The binder covers a mostly helical face of its target, a HEAT repeat domain-containing protein from Rhodospirillales. Alanines and larger aliphatic side chains form the nonpolar middle of this surface, with acidic and basic residues around it.

Target sequence: MMARNNSLDSVEKARLLRGLAFRVHRKQPCPEALAEMLGEESRGGRHRIFSAALDLISEEGVLPALQAIDLIGDEAAAIMAAVLDANDHRLLSAALGRLADHIERTA

Starting minibinder, 72 residues: SNSKVVLAFIDIVLPRPDSPDDLSFSNVSKMTFDEFIAELEKKHSPEDVEENRDFLKSMNDKIKEQAAKEAQ

Folding the sequences together gives this model.
């Protein structure tokens, strides 16, 4: 039987967002933090889910990559674009945590 | 440092699944910016809101831009 788990559940999405928030809180630039985190997840056995997002980080940016793995929708992405433009690692970290909380509440 | 006002904006705009809260992305996109500022000032000092005014405007503009795309 073919594996059908090519998507993330809400618990996994929230964990990834919080992991990203932690790395950003420690002042790692968000594109690097996301690439490093997804690279680690890809080696953990779900490579197909993460490989497209990894490519998008360098080609299109962090927001398209997050959208490609369904960590944020279009409306949340609009909000996060302003947060990213602020270049404030503490604000970005807190906002990512709020997105994780939101995903868990809507599961 | 982190702005409580900006994070409150994010909490208002993202839906809350266990509340029939009318303040959502759709509702904020239909408010004028001055109306939204008035809503924030109900829970935050005007000084804190004014300190973050430019950033709040940037977020509001992106929300309205996204809402316009969805209407096309």
């Amino acid at each position: 039987m073919m594996a059908r788990n090519n998507s993330l559940d809400s618990v996994e999405k929230a964990r990834l967002l919080r992991g990203l928030a932690f790395r950003v809180h420690r002042k790692q630039p968000c594109p690097e933090a996301l690439a490093e985190m997804l690279g680690e997840e890809s080696r953990g056995g779900r490579h197909r889910i993460f490989s497209a997002a990894l490519d998008l980080i360098s080609e299109e940016g962090v927001l398209p990559a997050l959208q490609a793995i369904d960590l944020i929708g279009d409306e949340a992405a609009a909000i996060m674009a302003a947060v990213l433009d602020a270049n404030d690692h503490r604000l970005l970290s807190a906002a990512l945590g709020r997105l994780a909380d939101h995903i868990e509440r809507t599961a | 440092s982190n702005s409580k006002v900006v994070l409150a904006f994010i909490d208002i705009v993202l839906p809350r699944p266990d509340s029939p809260d009318d303040l959502s992305f759709s509702n904020v996109s239909k408010m004028t910016f001055d109306e939204f500022i008035a809503e924030l000032e109900k829970k935050h000092s005007p000084e804190d809101v004014e300190e973050n005014r430019d950033f709040l405007k940037s977020m509001n503009d992106k929300i309205k831009e996204q809402a316009a795309k969805e209407a096309q």

All structures and binding outcomes described here are computational predictions, and none has been measured.

In the starting design, the binder's first helix lies against target Ile79, Leu91, Ala94, Ala95, Arg98 and His102, while its fourth helix runs along the target from Asp74 to Ala86. Each mutant is compared with the template, the best design up to that point, and its edits are carried forward only if it scores above that template.

The first mutant, Ser58Gln, is a poorer predicted binder than the starting design. Ser58, in the fourth helix, only grazes target Ala82, and the longer glutamine finds no lasting partner. So small a change in contact does not readily explain the decline.

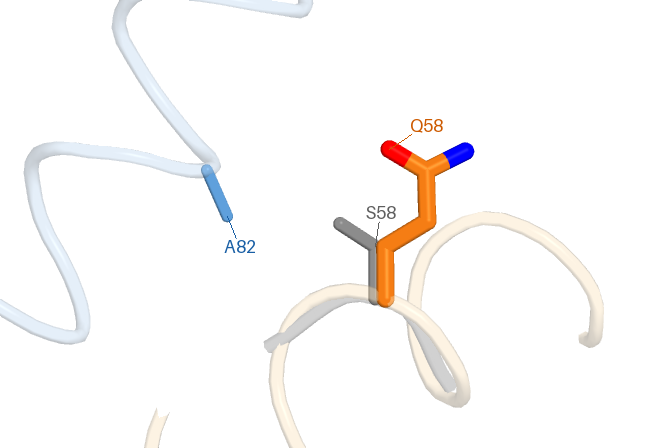
Ser58Gln beside target Ala82, with the old side chain in gray, the new one in orange and the target residue in blue. Only one of the repeated predictions is pictured each time, with dashes for its possible hydrogen bonds; the discussion ignores those that don't recur across predictions.

The double mutant Val6Leu/Gln66Val scores far below the template. Binder Val6 normally rests on target Leu91, and binder Gln66 on target Asp74 and Ala78, but the mutant cannot be placed reliably on the target. Extra bulk at position 6 or a β-branched residue in the fourth helix could be responsible, and the pair does not separate the two.

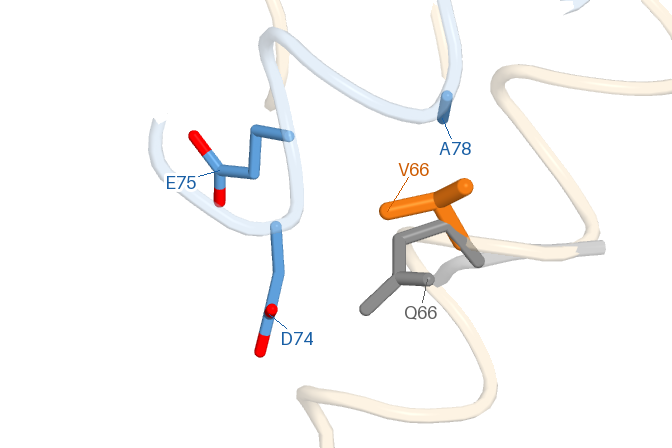
Gln66Val with target Asp74, Glu75 and Ala78, the mutant overlaid on the template's pose.

Phe55Trp is predicted to weaken binding greatly. Phe55 projects from the fourth helix into a nonpolar patch made by target Ala82, Val83, Ala86 and Leu91. With tryptophan there is no well-defined complex, which suggests that the patch lacks room for a double ring.

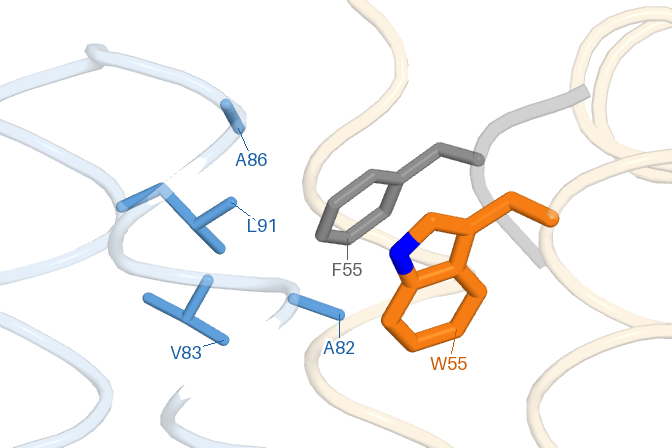
Phe55Trp among target Ala82, Val83, Ala86 and Leu91.

In the second helix, Phe25Met gives a much poorer predicted binder. The phenylalanine ring lies against target Glu75, whereas the methionine mutant has no dependable binding geometry. A flexible chain may be unable to replace a flat, rigid ring, even though both are hydrophobic.

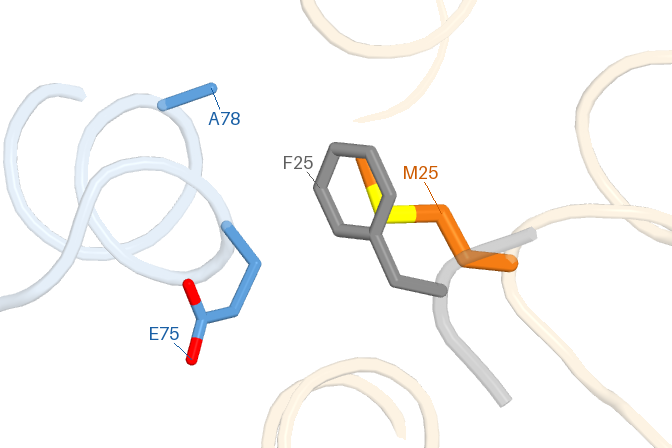
Phe25Met with target Glu75 and Ala78.

With Arg16Asp, predicted binding is much stronger. Arg16, in the loop after the first helix, brushes target Arg105, bringing two positive charges together. Aspartate instead packs against that arginine and forms a salt bridge. Replacing repulsion with attraction probably accounts for the gain, which comes even though binder Ile63 loses contact with target Ile79. This mutant becomes the template.

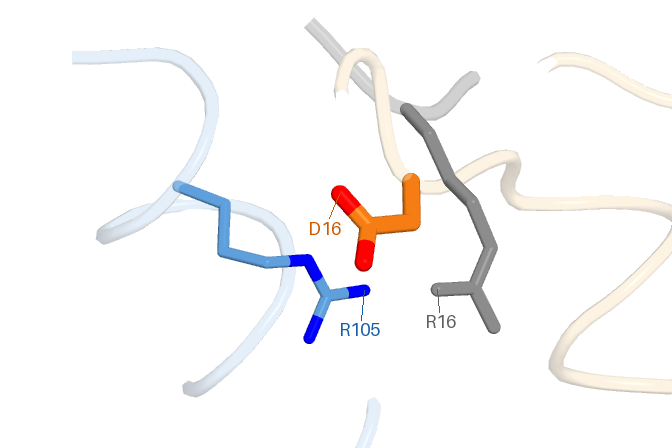
Arg16Asp beside target Arg105.

Ile10Leu scores far below the new template. Ile10, in the first helix, touches target Ile79 and Ala95, and with leucine the binder's placement becomes uncertain. Because the two side chains are isomers, the likely cause is shape: moving a branch by one carbon can spoil a close fit.

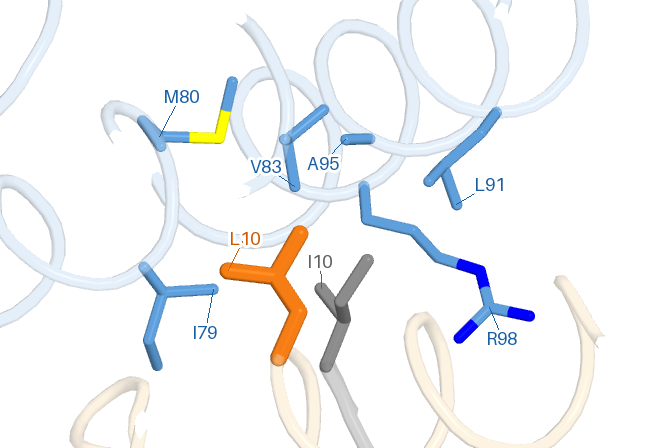
Ile10Leu with target Ile79, Met80, Val83, Leu91, Ala95 and Arg98.

Ser3His leaves predicted binding essentially unchanged. Serine at this loop position has no consistent partner, while histidine hydrogen-bonds to target Asp88 and leans on target Arg90 and Leu91. Meanwhile, binder Pro17 parts from target Thr106. New contacts need not add up to a net gain, and the template keeps its serine.

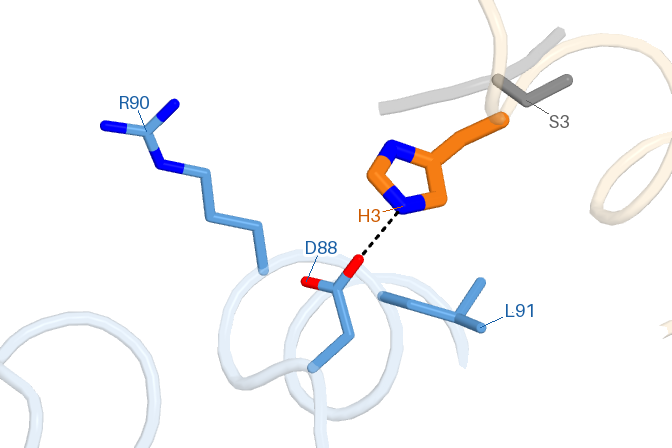
Ser3His with target Asp88, Arg90 and Leu91.

At the amino terminus, the Ser1Lys mutant is expected to be a weaker binder. Serine makes glancing contact with target Asp88, but lysine forms no stable interaction, despite its complementary charge. The contact between binder Pro17 and target Thr106 also disappears, though Ser3His loses it without a net penalty, so the cause remains unclear.

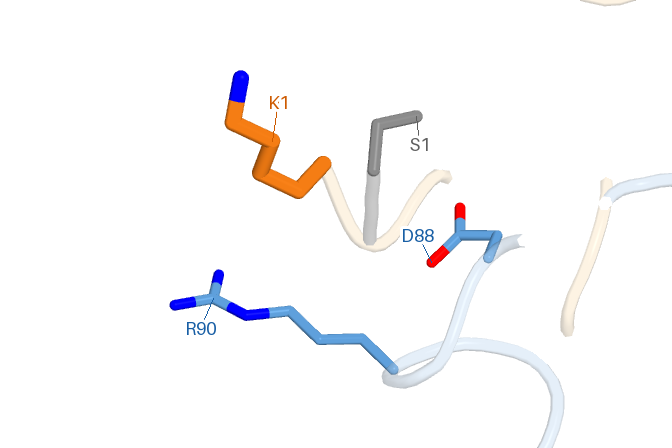
Ser1Lys with target Asp88 and Arg90.

Gln66Arg is predicted to weaken binding sharply. Arginine preserves the glutamine's packing against target Asp74 and Ala78, and adds both a salt bridge to Asp74 and a hydrogen bond to its backbone. Binder Glu70 also no longer sits near the like charge of target Glu75. These changes all look favorable and do not explain the result, a warning against judging a design by its contacts alone.

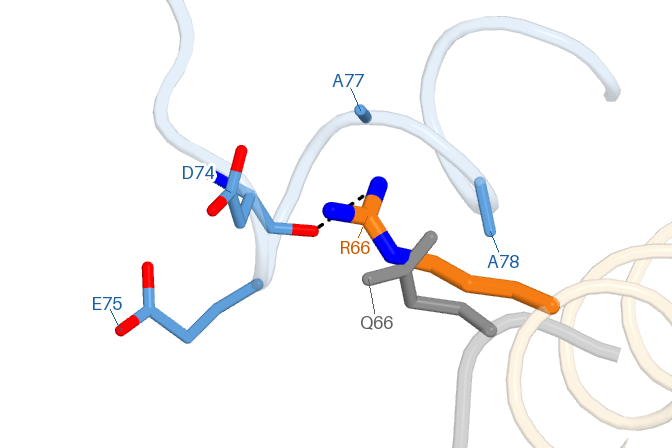
Gln66Arg with target Asp74, Glu75, Ala77 and Ala78.

Phe25Leu is a far poorer predicted binder than the template. The ring that meets target Glu75 is gone, and no reliable complex emerges. As with methionine, hydrophobicity alone appears insufficient here.

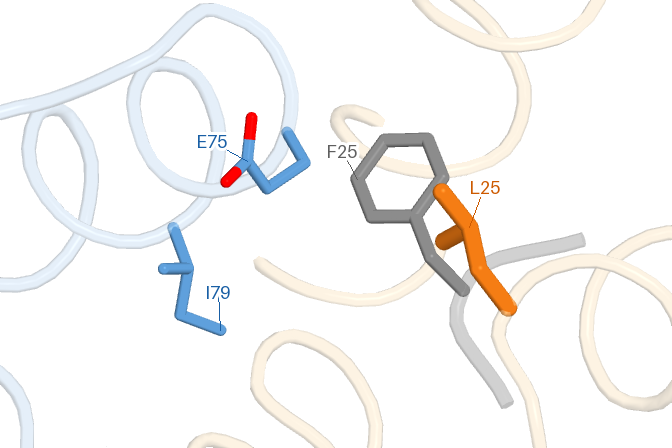
Phe25Leu with target Glu75 and Ile79.

For Phe25Ser, predicted binding is also much weaker. A small polar side chain removes most of the surface that faced target Glu75, and the binder again has no settled position. Together, the three replacements suggest that the aromatic ring matters, either for this contact or for supporting the binder's own fold.

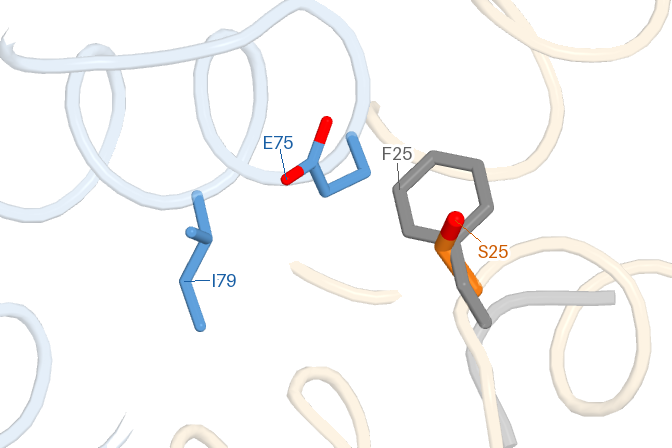
Phe25Ser with target Glu75 and Ile79.

Asp16Gln scores below the template. The neutral amide gives up the aspartate's salt bridge to target Arg105 and only skims that residue and target His102. Elsewhere, binder Phe25 gains contact with target Ile79, while binder Ile10 leaves target Ala95. Since aspartate outranks both arginine and glutamine, negative charge seems to be what suits this loop.

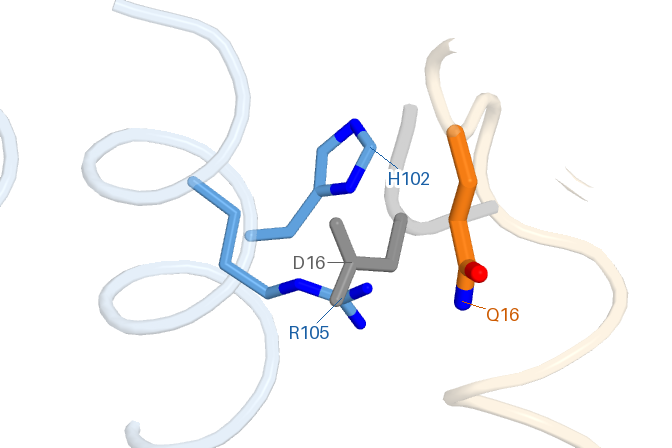
Asp16Gln with target His102 and Arg105, the template overlaid on the mutant's pose.

The double mutant Ser3His/Pro15Glu is a better predicted binder. His3 again supplies the contacts with target Asp88, Arg90 and Leu91 that serine lacks. At the end of the first helix, Glu15 takes over the salt bridge to target Arg105 from binder Asp16, and the backbone hydrogen bond to target His102 passes from Pro15 to binder Leu14. Leu14 also reaches target Arg98, binder Pro17 shifts from target Thr106 to Glu75, and binder Ile10 loses target Ala95.

Because Ser3His alone makes little difference to the same template, the gain appears to require Pro15Glu, whether independently or in cooperation with the histidine. Both edits enter the template.

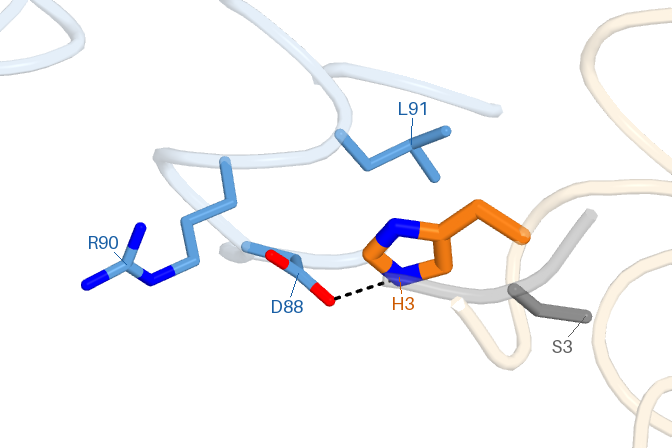
The Ser3His edit of Ser3His/Pro15Glu, with target Asp88, Arg90 and Leu91.

Ile63Pro is expected to be a much weaker binder. In the current template, Ile63 sits against target Ile79, but the proline mutant yields no trustworthy arrangement of the two proteins. Proline lacks the backbone amide hydrogen needed within a helix, so it probably distorts the fourth helix as well as shrinking a nonpolar contact.

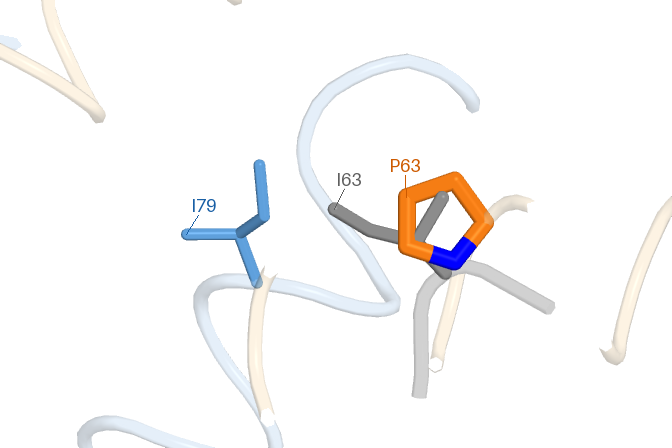
Ile63Pro beside target Ile79.

Glu70Arg scores about level with the template. Glu70 lies near two like charges, target Asp74 and Glu75, and arginine forms a salt bridge with the latter. The reversal may count for little because this position is near the chain's end, where helices often fray and water screens charges. The edit is not retained.

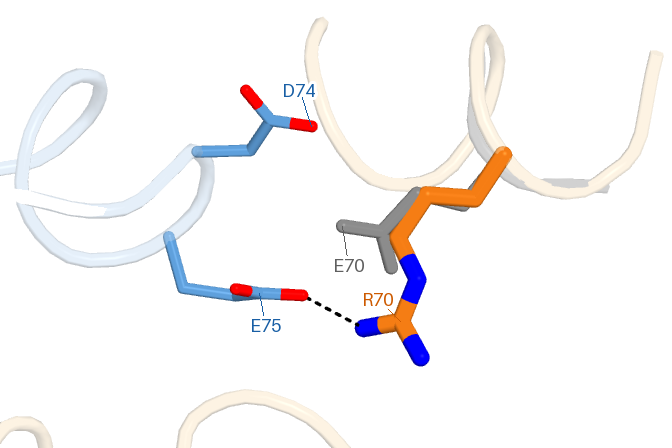
Glu70Arg with target Asp74 and Glu75.

His3Arg/Phe55Trp is predicted to weaken binding severely. In the template, His3 engages target Asp88, Arg90 and Leu91, and Phe55 covers the adjoining nonpolar patch. The mutant's placement is too uncertain to assign new contacts. Tryptophan could be enough to explain this, given its effect alone in the starting design, so little can be concluded about Arg3.

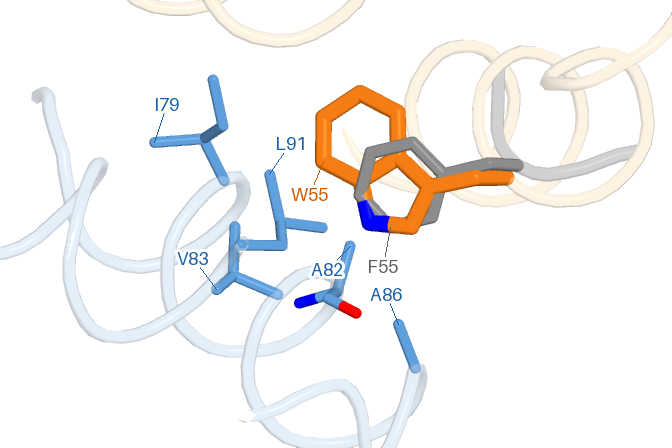
The Phe55Trp edit of His3Arg/Phe55Trp, with target Ile79, Ala82, Val83, Ala86 and Leu91.

Phe55Val is predicted to strengthen binding. Valine keeps the contact with target Leu91 but gives up those with Ala82, Val83 and Ala86. In exchange, binder Leu7 reaches target Ala95 and binder Ser58 settles against target Ala82. A smaller side chain may let both helices seat more closely, which would also fit the poor showing of tryptophan. Val55 joins the template.

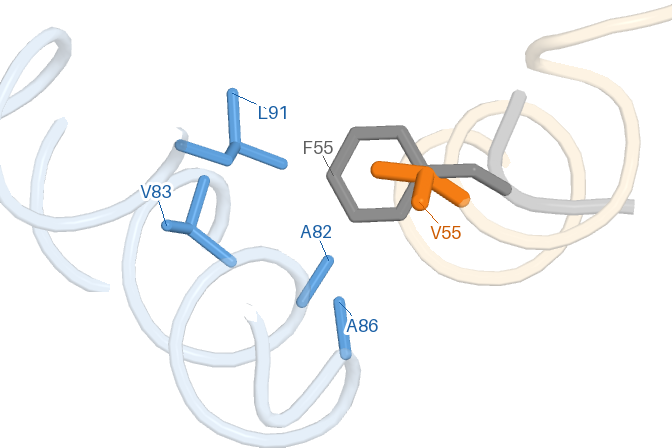
Phe55Val among target Ala82, Val83, Ala86 and Leu91.

With Ser58Thr/Glu70Lys, predicted binding stays about the same. Threonine touches target Ala82 just as serine does, and lysine replaces the glutamate's like-charge encounter with a salt bridge to target Glu75. Binder Phe25 gains contact with target Ala78, but binder Lys62 loses its salt bridge to target Asp85. These changes may offset one another, and neither edit is kept.

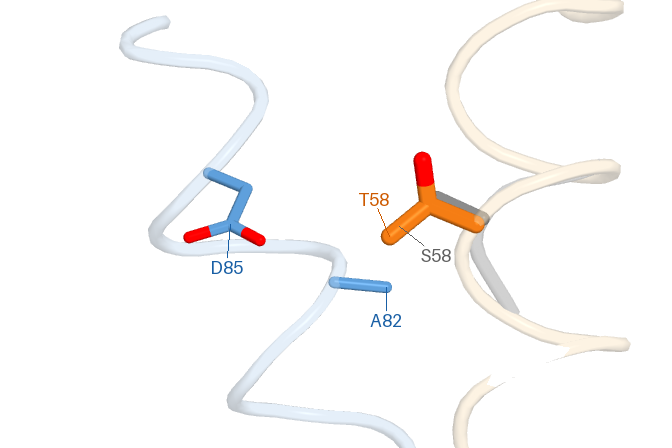
The Ser58Thr edit of Ser58Thr/Glu70Lys, with target Ala82 and Asp85.

Ser1Asp makes no appreciable difference to predicted binding. Neither serine nor aspartate holds a persistent contact with the target, so the added charge apparently has little to act on. The template is unchanged.

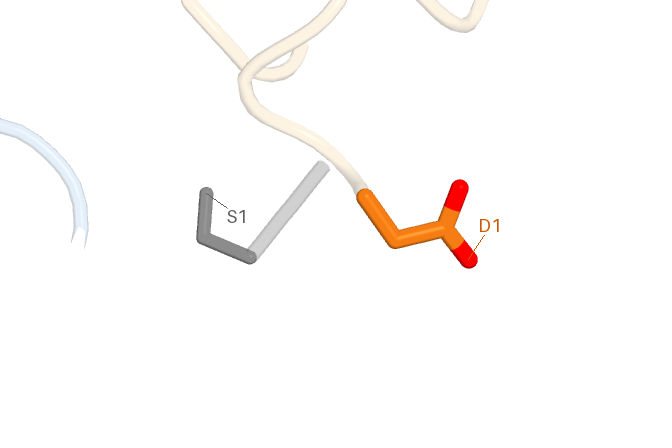
Ser1Asp, with the template overlaid on the mutant's pose and no target residue near enough to draw.

The best design of the series is therefore Ser3His/Pro15Glu/Arg16Asp/Phe55Val. It is a much better predicted binder than the starting design, and its interface is modelled with confidence.

Final sequence: SNHKVVLAFIDIVLEDPDSPDDLSFSNVSKMTFDEFIAELEKKHSPEDVEENRDVLKSMNDKIKEQAAKEAQ

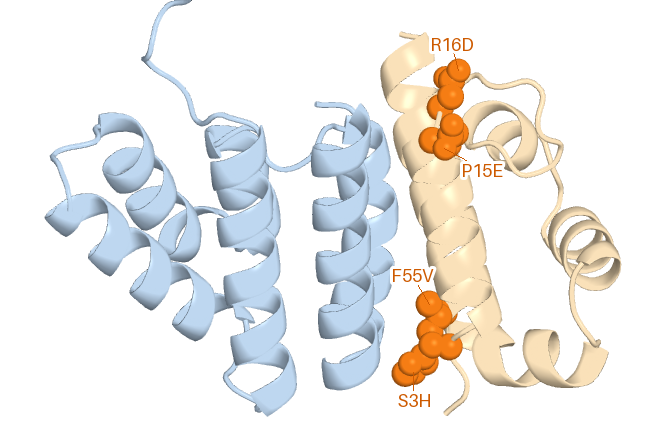
The final complex, with the target in pale blue, the binder in pale orange and side chains that differ from the start as orange spheres.

The predictions favor a binder that covers the target's nonpolar middle with closely fitted aliphatic side chains. Binder Val6, Leu7 and Val55 gather around target Leu91, binder Ile10, Val13, Met59 and Ile63 around target Ile79, and binder Leu14 meets target Leu99 and His102. Shape appears to matter: isoleucine is preferred to leucine at position 10, and compact valine to an aromatic ring at 55, whereas position 25 favors phenylalanine over every replacement tried.

Around this core, binder Asp11 pairs with target Arg98, binder Lys62 with target Asp85, and binder His3 with target Asp88. Acidic residues are favored at binder positions 15 and 16, probably because target Arg105 is nearby, although neither retains a steady salt bridge in the final model. Position 58 is best kept small and position 66 as glutamine, while positive charge at 70 offers no clear benefit. The predictions argue against tryptophan at 55, proline at 63, lysine at 1, and arginine at either 16 or 66.